# Mutations in an antibody Fv against a YebG family protein

The target is a YebG family protein from Pseudomonas.

Target sequence: MAVEVLYRSSRDPECLMTNKADAEAHDRMLEVGENLATVFRHVLPSMSEENAETLGIFLSKRRSELVAAIKKDPSAILDLIKSDEAPGGSVVHLASAS

Starting Fv, numbered sequentially along each chain: VH: EVKLLESGPGLVQPSQTLSLTCTVSGFFVDFYQVSWVRQPPGKGLEWIAAINSYGMTLYNSALKSRLSINRDTSKSQVFLKMNSLQTEDTAIYFCTRPSPFLNHDYWGPGTMVTVSS VL: DIQMTQSPPSLSASLGDKVTITCQASQDISNYLAWYQQKPGKAPRQLIRYASSLSLGTPSRFSGSGSGRDFSFSISNVASEDIASYYCLQYYNGLTFGAGTKLEIK

Modelled complex:
């Protein structure tokens, strides 16, 4: 019987992982996402907490791409949209008019 | 709007394999941990399995040998399989998702599974 | 395997009472404990997380306390809408529910 070591993400304690680096990366992602969610609701107080969480996590997971686009080419910000899968239960995209 | 919805066969016979699906909407299924919890009629809640945002799986140790949890992010679905069903596996099965920033969670309405010959 | 011993298994209270439910963990779980309410025929609803932090939408008459192994949950000024079963959940390692406490109103 091998010893199992699990790492707890302190910001998401139910989320246990077998790799310390992954748990640390998850915590960093959540910290960025939570701070973004706070900024969003400061600017838009009527934004639901659920939407702020989702958007914060979305951007946090893509923060390297966002920073690169901001520095180089603002139109590349839109590539975050094109490279992403839609959230569950989203409106099925009809053939988009281009 | 965050929603979770369980679906399954309703009635199954002993020794068969249970297949349950949790279909989610309003969030990316791989952003959050999703868990399955069951409740036999008139009894308490029992956690059975989880799949975390990174695809790692956790199982209730008493049931682990019979369980498999997977997901399909392109369909926004989480799947639970349970082999070698017994009448004691009769329960309402729920899927649930935590909310890391918001100090709460979301639950589906549950689906009833009856294991009877 | 972390066991959760919840007591009492049932309670009967009058409107306006204060009631208390306890859970004891088989090992130290820090403050990784939640309390759930389940009304008949409905999915559970989280009321408290981190032993004492009210979850979104939880009325302030609900409270929780404890850490380590011993935890309490209280309802002050019990109302008719509080008829439900209540469960503790440890999430320190895996997830384990207590056996539940059924609250009835006289």
């Amino acid at each position: 019987m091998a010893v199992e070591v699990l790492y707890r993400s302190s910001r998401d304690p139910e989320c246990l992982m077998t790799n310390k680096a992954d748990a640390e990366a998850h915590d960093r992602m959540l910290e960025v996402g939570e701070n973004l969610a706070t900024v969003f609701r400061h600017v838009l107080p009527s934004m639901s907490e659920e939407n702020a969480e989702t958007l914060g996590i979305f951007l946090s997971k893509r923060r390297s791409e966002l920073v690169a686009a901001i520095k180089k080419d603002p139109s590349a910000i839109l590539d975050l949209i094109k490279s992403d899968e839609a959230p569950g239960g989203s409106v099925v995209h009809l053939a988009s008019a281009s | 709007e965050v929603k979770l919805l369980e679906s399954g066969p309703g009635l199954v016979q002993p020794s068969q394999t249970l297949s349950l699906t949790c279909t989610v909407s309003g969030f990316f299924v791989d952003f959050y941990q999703v868990s399955w919890v069951r409740q036999p009629p008139g009894k308490g809640l029992e956690w059975i399995a989880a799949i975390n945002s990174y695809g790692m799986t956790l199982y209730n140790s008493a049931l682990k040998s019979r369980l498999s949890i997977n997901r399909d992010t392109s369909k926004s679905q989480v799947f639970l399989k349970m082999n070698s069903l017994q009448t004691e596996d009769t329960a309402i099965y729920f899927c649930t998702r935590p909310s890391p920033f918001l100090n709460h969670d979301y639950w589906g309405p549950g689906t009833m599974v009856t294991v009877s010959s | 395997d972390i066991q959760m011993t919840q007591s009492p298994p049932s309670l009967s209270a009058s409107l306006g009472d204060k009631v208390t439910i306890t859970c004891q963990a088989s090992q130290d779980i820090s403050n990784y404990l939640a309390w759930y309410q389940q009304k008949p025929g409905k999915a559970p609803r989280q009321l408290i997380r981190y032993a004492s932090s009210l979850s979104l939408g939880t009325p302030s008459r609900f409270s929780g306390s404890g850490s380590g192994r011993d935890f309490s949950f209280s309802i002050s000024n019990v109302a008719s809408e509080d008829i439900a079963s209540y469960y503790c959940l440890q999430y320190y390692n895996g997830l384990t529910f207590g056996a539940g406490t059924k609250l009835e109103i006289k």

All structures and outcomes here come from computational prediction, not from experiment.

## Mutant 1

Heavy-chain p.Leu102Arg replaces a CDR-H3 leucine lying against target Glu49 and Glu50. No effect on affinity is expected, and the parent stays. Despite its complementary charge, Arg102 finds no steady partner, and heavy-chain Arg97 loses its salt bridge to target Glu53.

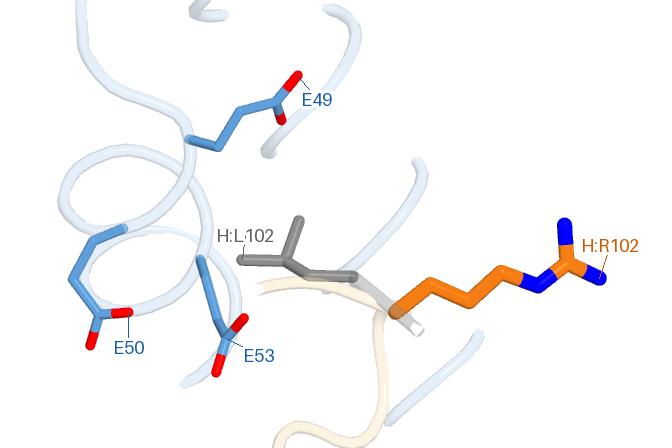
Heavy-chain p.Leu102Arg, with the old side chain gray, the new one orange, and target Glu49, Glu50 and Glu53 blue. Here and below, any dashes link polar atoms that lie close in one sampled model; a bond that most other predictions lack is treated as absent in the text.

## Mutant 2

Heavy-chain p.Leu102Ile puts an isomer beside the same two glutamates. The predicted hold on the target is about as it was, so the parent stays. Ile102 keeps both contacts and adds packing and a backbone hydrogen bond with target Glu53, apparently to little advantage.

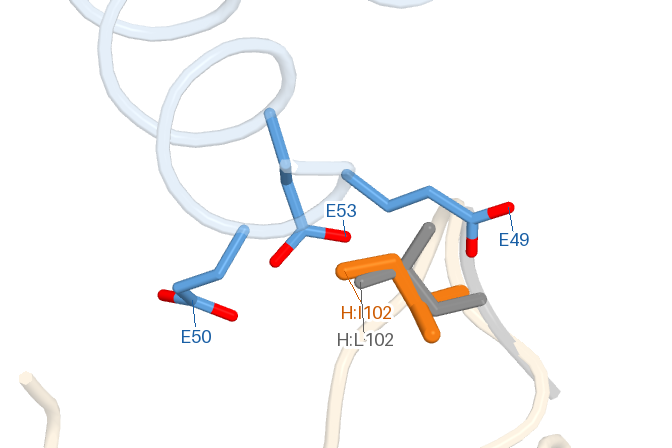
Heavy-chain p.Leu102Ile with target Glu49, Glu50 and Glu53.

## Mutant 3

Heavy-chain p.Pro100Leu changes a CDR-H3 proline touching target Asp12 and Leu30. It does not appreciably alter modelled binding and is set aside. Leu100 retains only Asp12, but new contacts from neighboring loop residues may compensate.

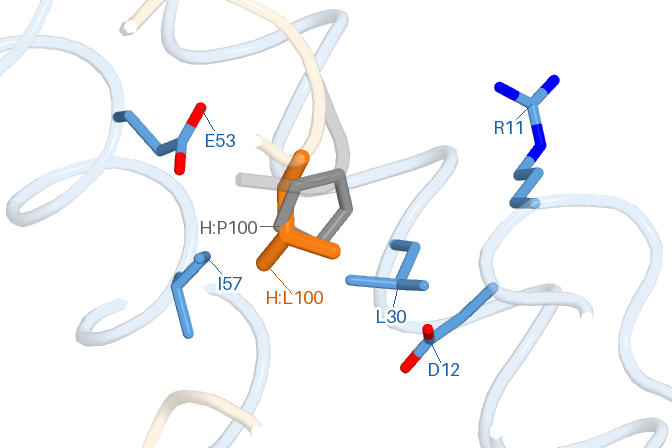
Heavy-chain p.Pro100Leu with target Asp12 and Leu30.

## Mutant 4

Heavy-chain p.Phe28Leu (CDR-H1) accompanies light-chain p.Tyr32Phe (CDR-L1) and p.Asn93Thr (CDR-L3). In the parent, Phe28 rests on target Phe58 and Glu85 to Pro87, Tyr32 meets target Arg8 and Pro13, and Asn93 only grazes the target.

The mutant is predicted to bind far more weakly than the parent and is dropped. It has no reliable bound structure, so contacts cannot explain the loss.

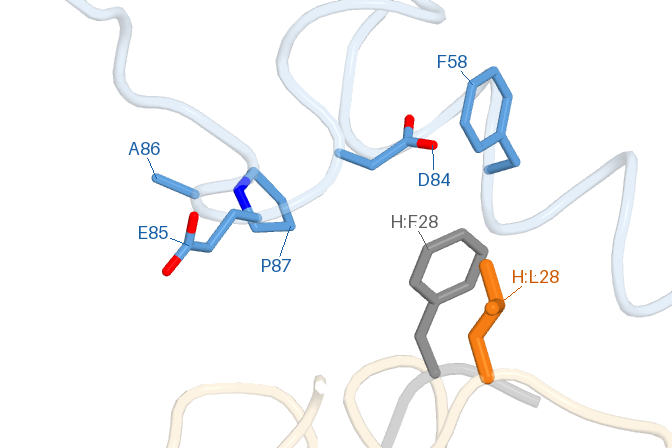
Heavy-chain p.Phe28Leu with target Phe58 and Asp84 to Pro87.

## Mutant 5

Heavy-chain p.Phe31Trp and p.Tyr32Ala (CDR-H1) join light-chain p.Tyr91Arg (CDR-L3). Phe31 touches target Ile57, Phe58 and Lys61. Tyr32 contacts target Ile57 and hydrogen-bonds to Glu53, while Tyr91 covers target Pro13 and Glu14.

The expected effect on affinity is detrimental, and the parent stays. The Fv shifts, Trp31 adds target Thr54, and Arg91 pairs with target Glu14, but Ala32 makes no lasting contact. Losing that ring may outweigh the gains, although no mutation is isolated.

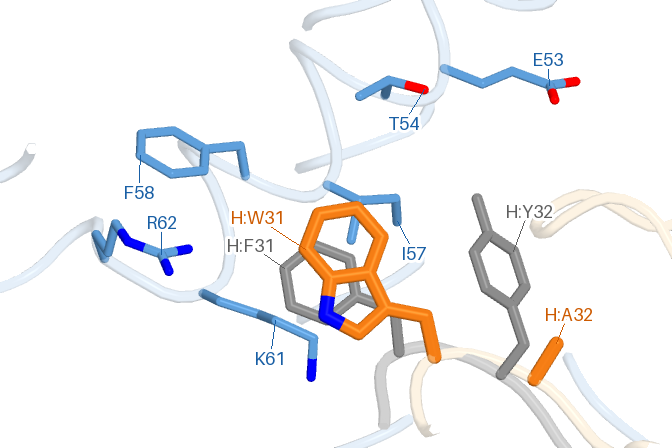
Heavy-chain p.Phe31Trp and p.Tyr32Ala with target Glu53, Ile57, Phe58 and Lys61.

## Mutant 6

Heavy-chain p.Phe28Met removes the ring beside target Phe58 and Glu85 to Pro87. The computed hold is essentially unchanged, and the parent stays. Met28 merely brushes target Asp84, suggesting that the aromatic packing is dispensable.

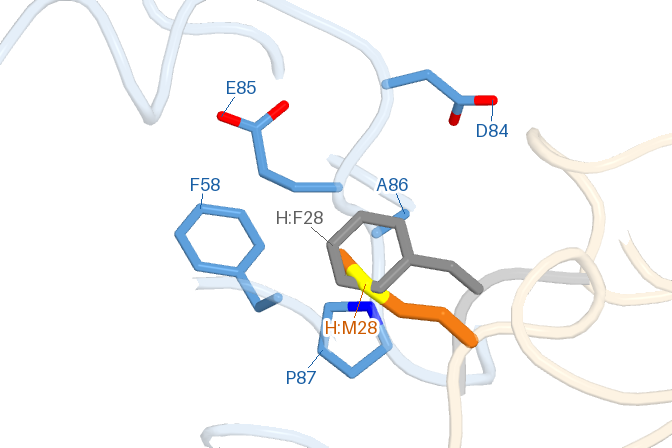
Heavy-chain p.Phe28Met with target Phe58 and Asp84 to Pro87.

## Mutant 7

Heavy-chain p.Tyr32Phe removes the hydroxyl from the tyrosine that hydrogen-bonds to target Glu53 and touches Ile57. It boosts predicted binding, and this mutant becomes the parent. Phe32 still lies against both residues. Glu53 has other polar partners, so the ring may provide the packing without the cost of desolvating a hydroxyl.

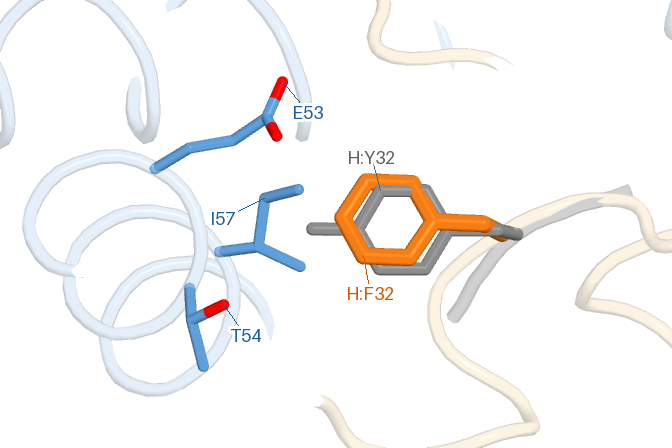
Heavy-chain p.Tyr32Phe with target Glu53, Thr54 and Ile57.

## Mutant 8

Heavy-chain p.Gly26Pro (CDR-H1) and p.Tyr54Gln (CDR-H2) come with light-chain p.Tyr92Gln (CDR-L3). Gly26 shares a backbone hydrogen bond with target Gly88, Tyr54 touches target Met17 and hydrogen-bonds to His26, and Tyr92 engages target Arg8.

In modelled binding, the mutant is far inferior to the parent and is dropped. Gln92 hydrogen-bonds to Arg8, but Pro26 loses Gly88 and Gln54 loses His26. Proline's constrained backbone or the missing rings could be responsible.

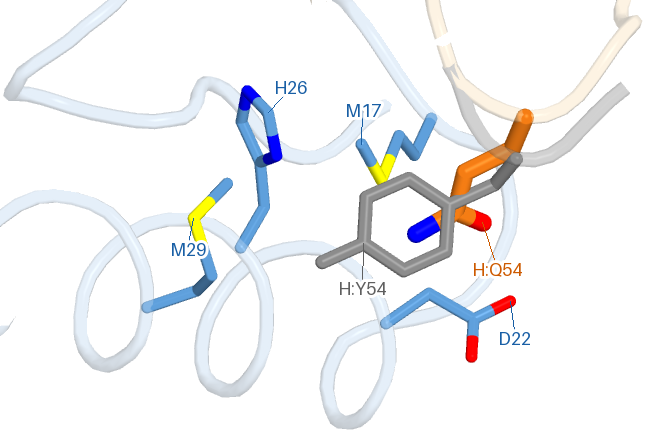
Heavy-chain p.Tyr54Gln with target Met17 and His26.

## Mutant 9

Heavy-chain p.Gln33Arg replaces a CDR-H1 glutamine touching target Glu14. No effect on affinity is expected, and the parent stays. Arg33 forms salt bridges with target Asp12 and Glu14, perhaps offset by lost CDR-H2 packing against target Cys15 to Met17.

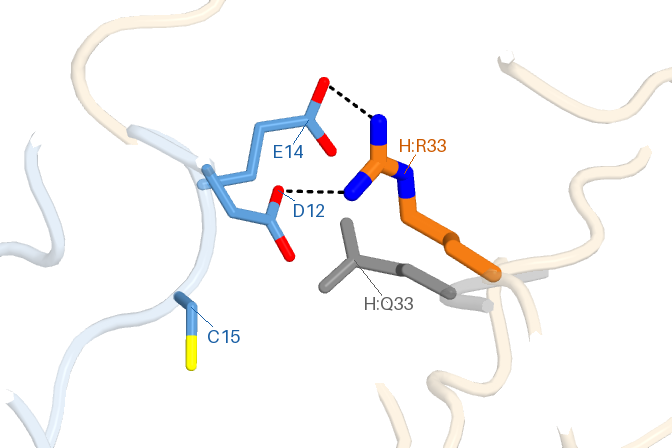
Heavy-chain p.Gln33Arg with target Asp12, Glu14 and Cys15.

## Mutant 10

Heavy-chain p.Phe31Asp substitutes an acid for the ring against target Ile57, Phe58 and Lys61. The predicted hold is tighter, making this the new parent. Asp31 keeps Ile57 and Lys61 and gains a salt bridge to target Arg62. Negative charge probably suits this basic stretch of helix.

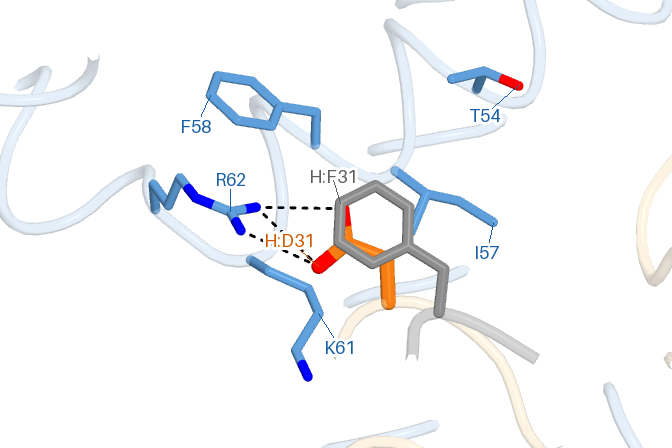
Heavy-chain p.Phe31Asp with target Ile57, Phe58, Lys61 and Arg62.

## Mutant 11

Heavy-chain p.Asp31Leu and p.Met56Lys replace the partner of target Arg62 and a CDR-H2 methionine touching target Met17. Together they reduce computed binding and are discarded. Leu31 meets target Ile57 and Phe58 but cannot form the salt bridge, while Lys56 leaves Met17 and scarcely reaches target Asp22. Either loss could matter.

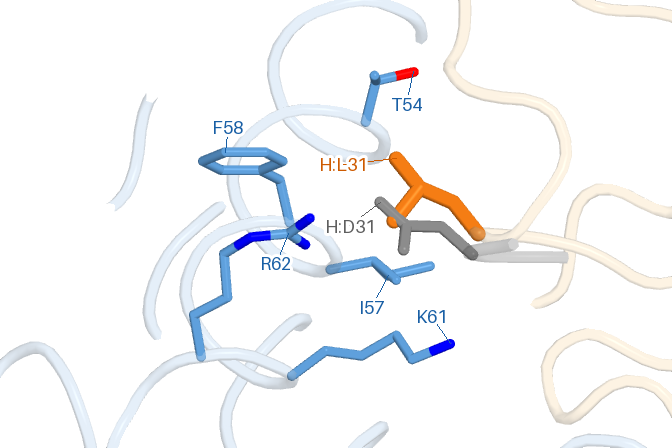
Heavy-chain p.Asp31Leu with target Ile57, Phe58 and Arg62.

## Mutant 12

Heavy-chain p.Ser99Gln lengthens a CDR-H3 side chain that hydrogen-bonds to target Glu53. Predicted binding falls far below that of the parent, which stays. Gln99 has no stable contact, and heavy-chain Phe101 also loses its backbone bond to Glu53. The small serine probably helps seat the loop around this glutamate.

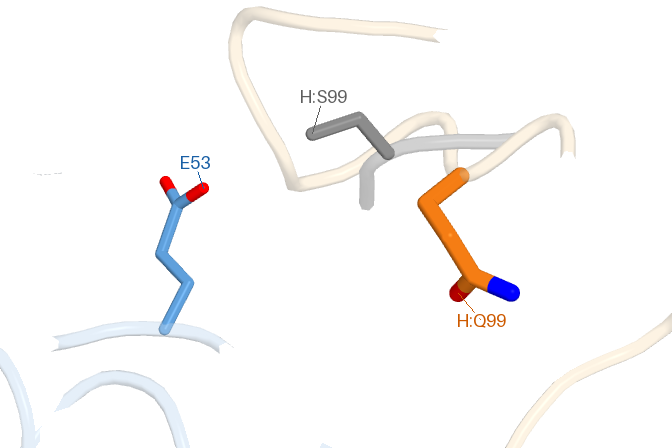
Heavy-chain p.Ser99Gln with target Glu53.

## Mutant 13

This mutant combines heavy-chain p.Asp30Glu, p.Asp31Gly and p.Pro100Val. Asp30 (CDR-H1) bonds through its backbone to target Lys61, Asp31 pairs with target Arg62, and Pro100 touches target Leu30.

The expected effect on affinity is strongly detrimental, and the parent stays. Glu30 takes over Arg62 and Val100 adds contacts, but Gly31 hardly reaches the target. The Fv also shifts and loses backbone bonds to target Pro87. Altered loop shape is a plausible cause, though no single mutation can be blamed.

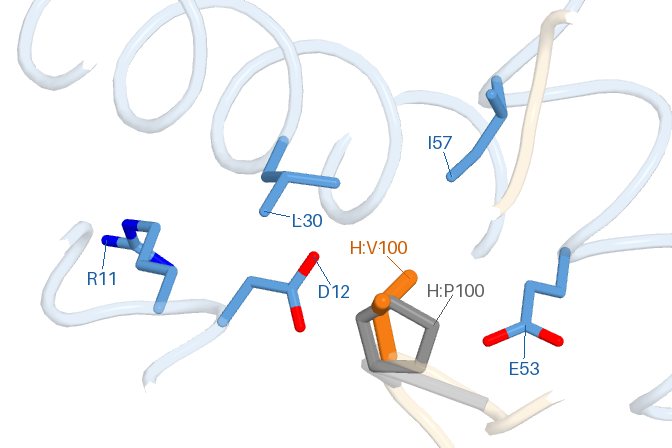
Heavy-chain p.Pro100Val with target Asp12, Leu30, Glu53 and Ile57.

## Mutant 14

Heavy-chain p.Phe28Arg and p.Leu102Ile accompany light-chain p.Leu95Lys (CDR-L3). Phe28 lies against target Phe58 and Glu85 to Pro87, Leu102 touches target Glu49, and Leu95 skims target Glu14.

The modelled hold tightens, and all three are carried forward. In a shifted pose, Arg28 pairs with target Asp84 despite the like charge of target Arg62 nearby. Lys95 pairs with target Glu14, and heavy-chain Asp30 with Arg62. Ile102, which made little difference alone, touches target Glu49 and Glu53. The new salt bridges may explain the gain, but their contributions cannot be separated.

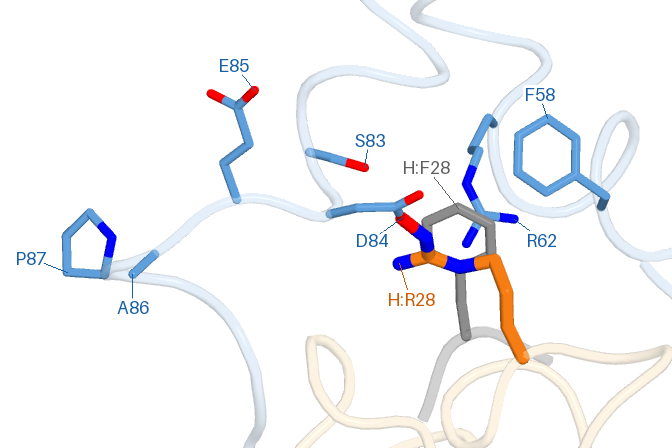
Heavy-chain p.Phe28Arg with target Phe58, Arg62 and Asp84.

## Mutant 15

Heavy-chain p.Gly26Leu and p.Gln33Arg change residues that now hydrogen-bond to target Thr54 and Glu14, respectively. The pair boosts predicted binding and is kept. Leu26 preserves the backbone bond to Thr54, while Arg33 forms salt bridges with target Asp12 and Glu14. Those bridges bring no benefit in mutant 9, so the gain may depend on Leu26 or on the changed parent.

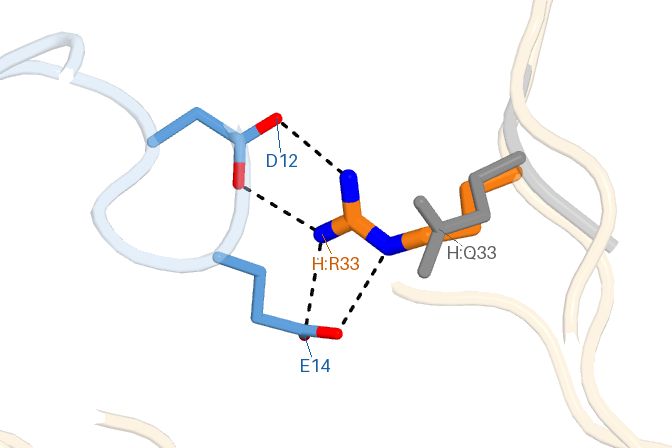
Heavy-chain p.Gln33Arg with target Asp12 and Glu14.

## What the predictions favor

Mutant 15 is the best design overall, with predicted binding far better than the starting Fv. It carries heavy-chain p.Gly26Leu, p.Phe28Arg, p.Phe31Asp, p.Tyr32Phe, p.Gln33Arg and p.Leu102Ile, plus light-chain p.Leu95Lys.

Final sequence: VH: EVKLLESGPGLVQPSQTLSLTCTVSLFRVDDFRVSWVRQPPGKGLEWIAAINSYGMTLYNSALKSRLSINRDTSKSQVFLKMNSLQTEDTAIYFCTRPSPFINHDYWGPGTMVTVSS VL: DIQMTQSPPSLSASLGDKVTITCQASQDISNYLAWYQQKPGKAPRQLIRYASSLSLGTPSRFSGSGSGRDFSFSISNVASEDIASYYCLQYYNGKTFGAGTKLEIK

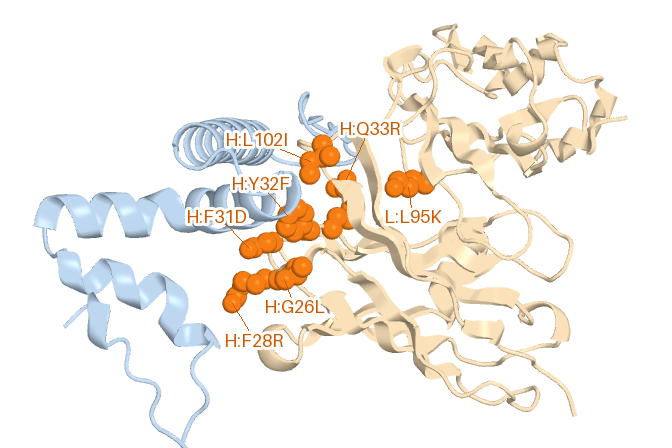
The final complex, with the target pale blue, the Fv pale orange, and side chains that differ from the start as orange spheres.

The predictions favor a nonpolar core with closely fitted polar partners for target Glu53. Heavy-chain Phe32, Pro100 and Phe101 together cover target Leu30 and Ile57, while heavy-chain Arg97 and a small Ser99 engage Glu53. The best design also retains aromatic contacts from heavy-chain Tyr54 to target Met17 and His26, and from light-chain Tyr32, Tyr50, Tyr91 and Tyr92 to the target's Arg8 to Glu14 loop.

Around this core, complementary charges are favored: acids at heavy-chain 30 and 31 for target Arg62, and bases at heavy-chain 28 for target Asp84 and at heavy-chain 33 and light-chain 95 for the target's Asp12 and Glu14 patch. Support for these bases comes only from combined mutations, and positive charge at heavy-chain 102 adds nothing.

The clearest change to avoid is glutamine at heavy-chain 99. Combined mutants also argue, less directly, against proline at heavy-chain 26, losing the acid at heavy-chain 31, and removing the rings at heavy-chain 32 and 54.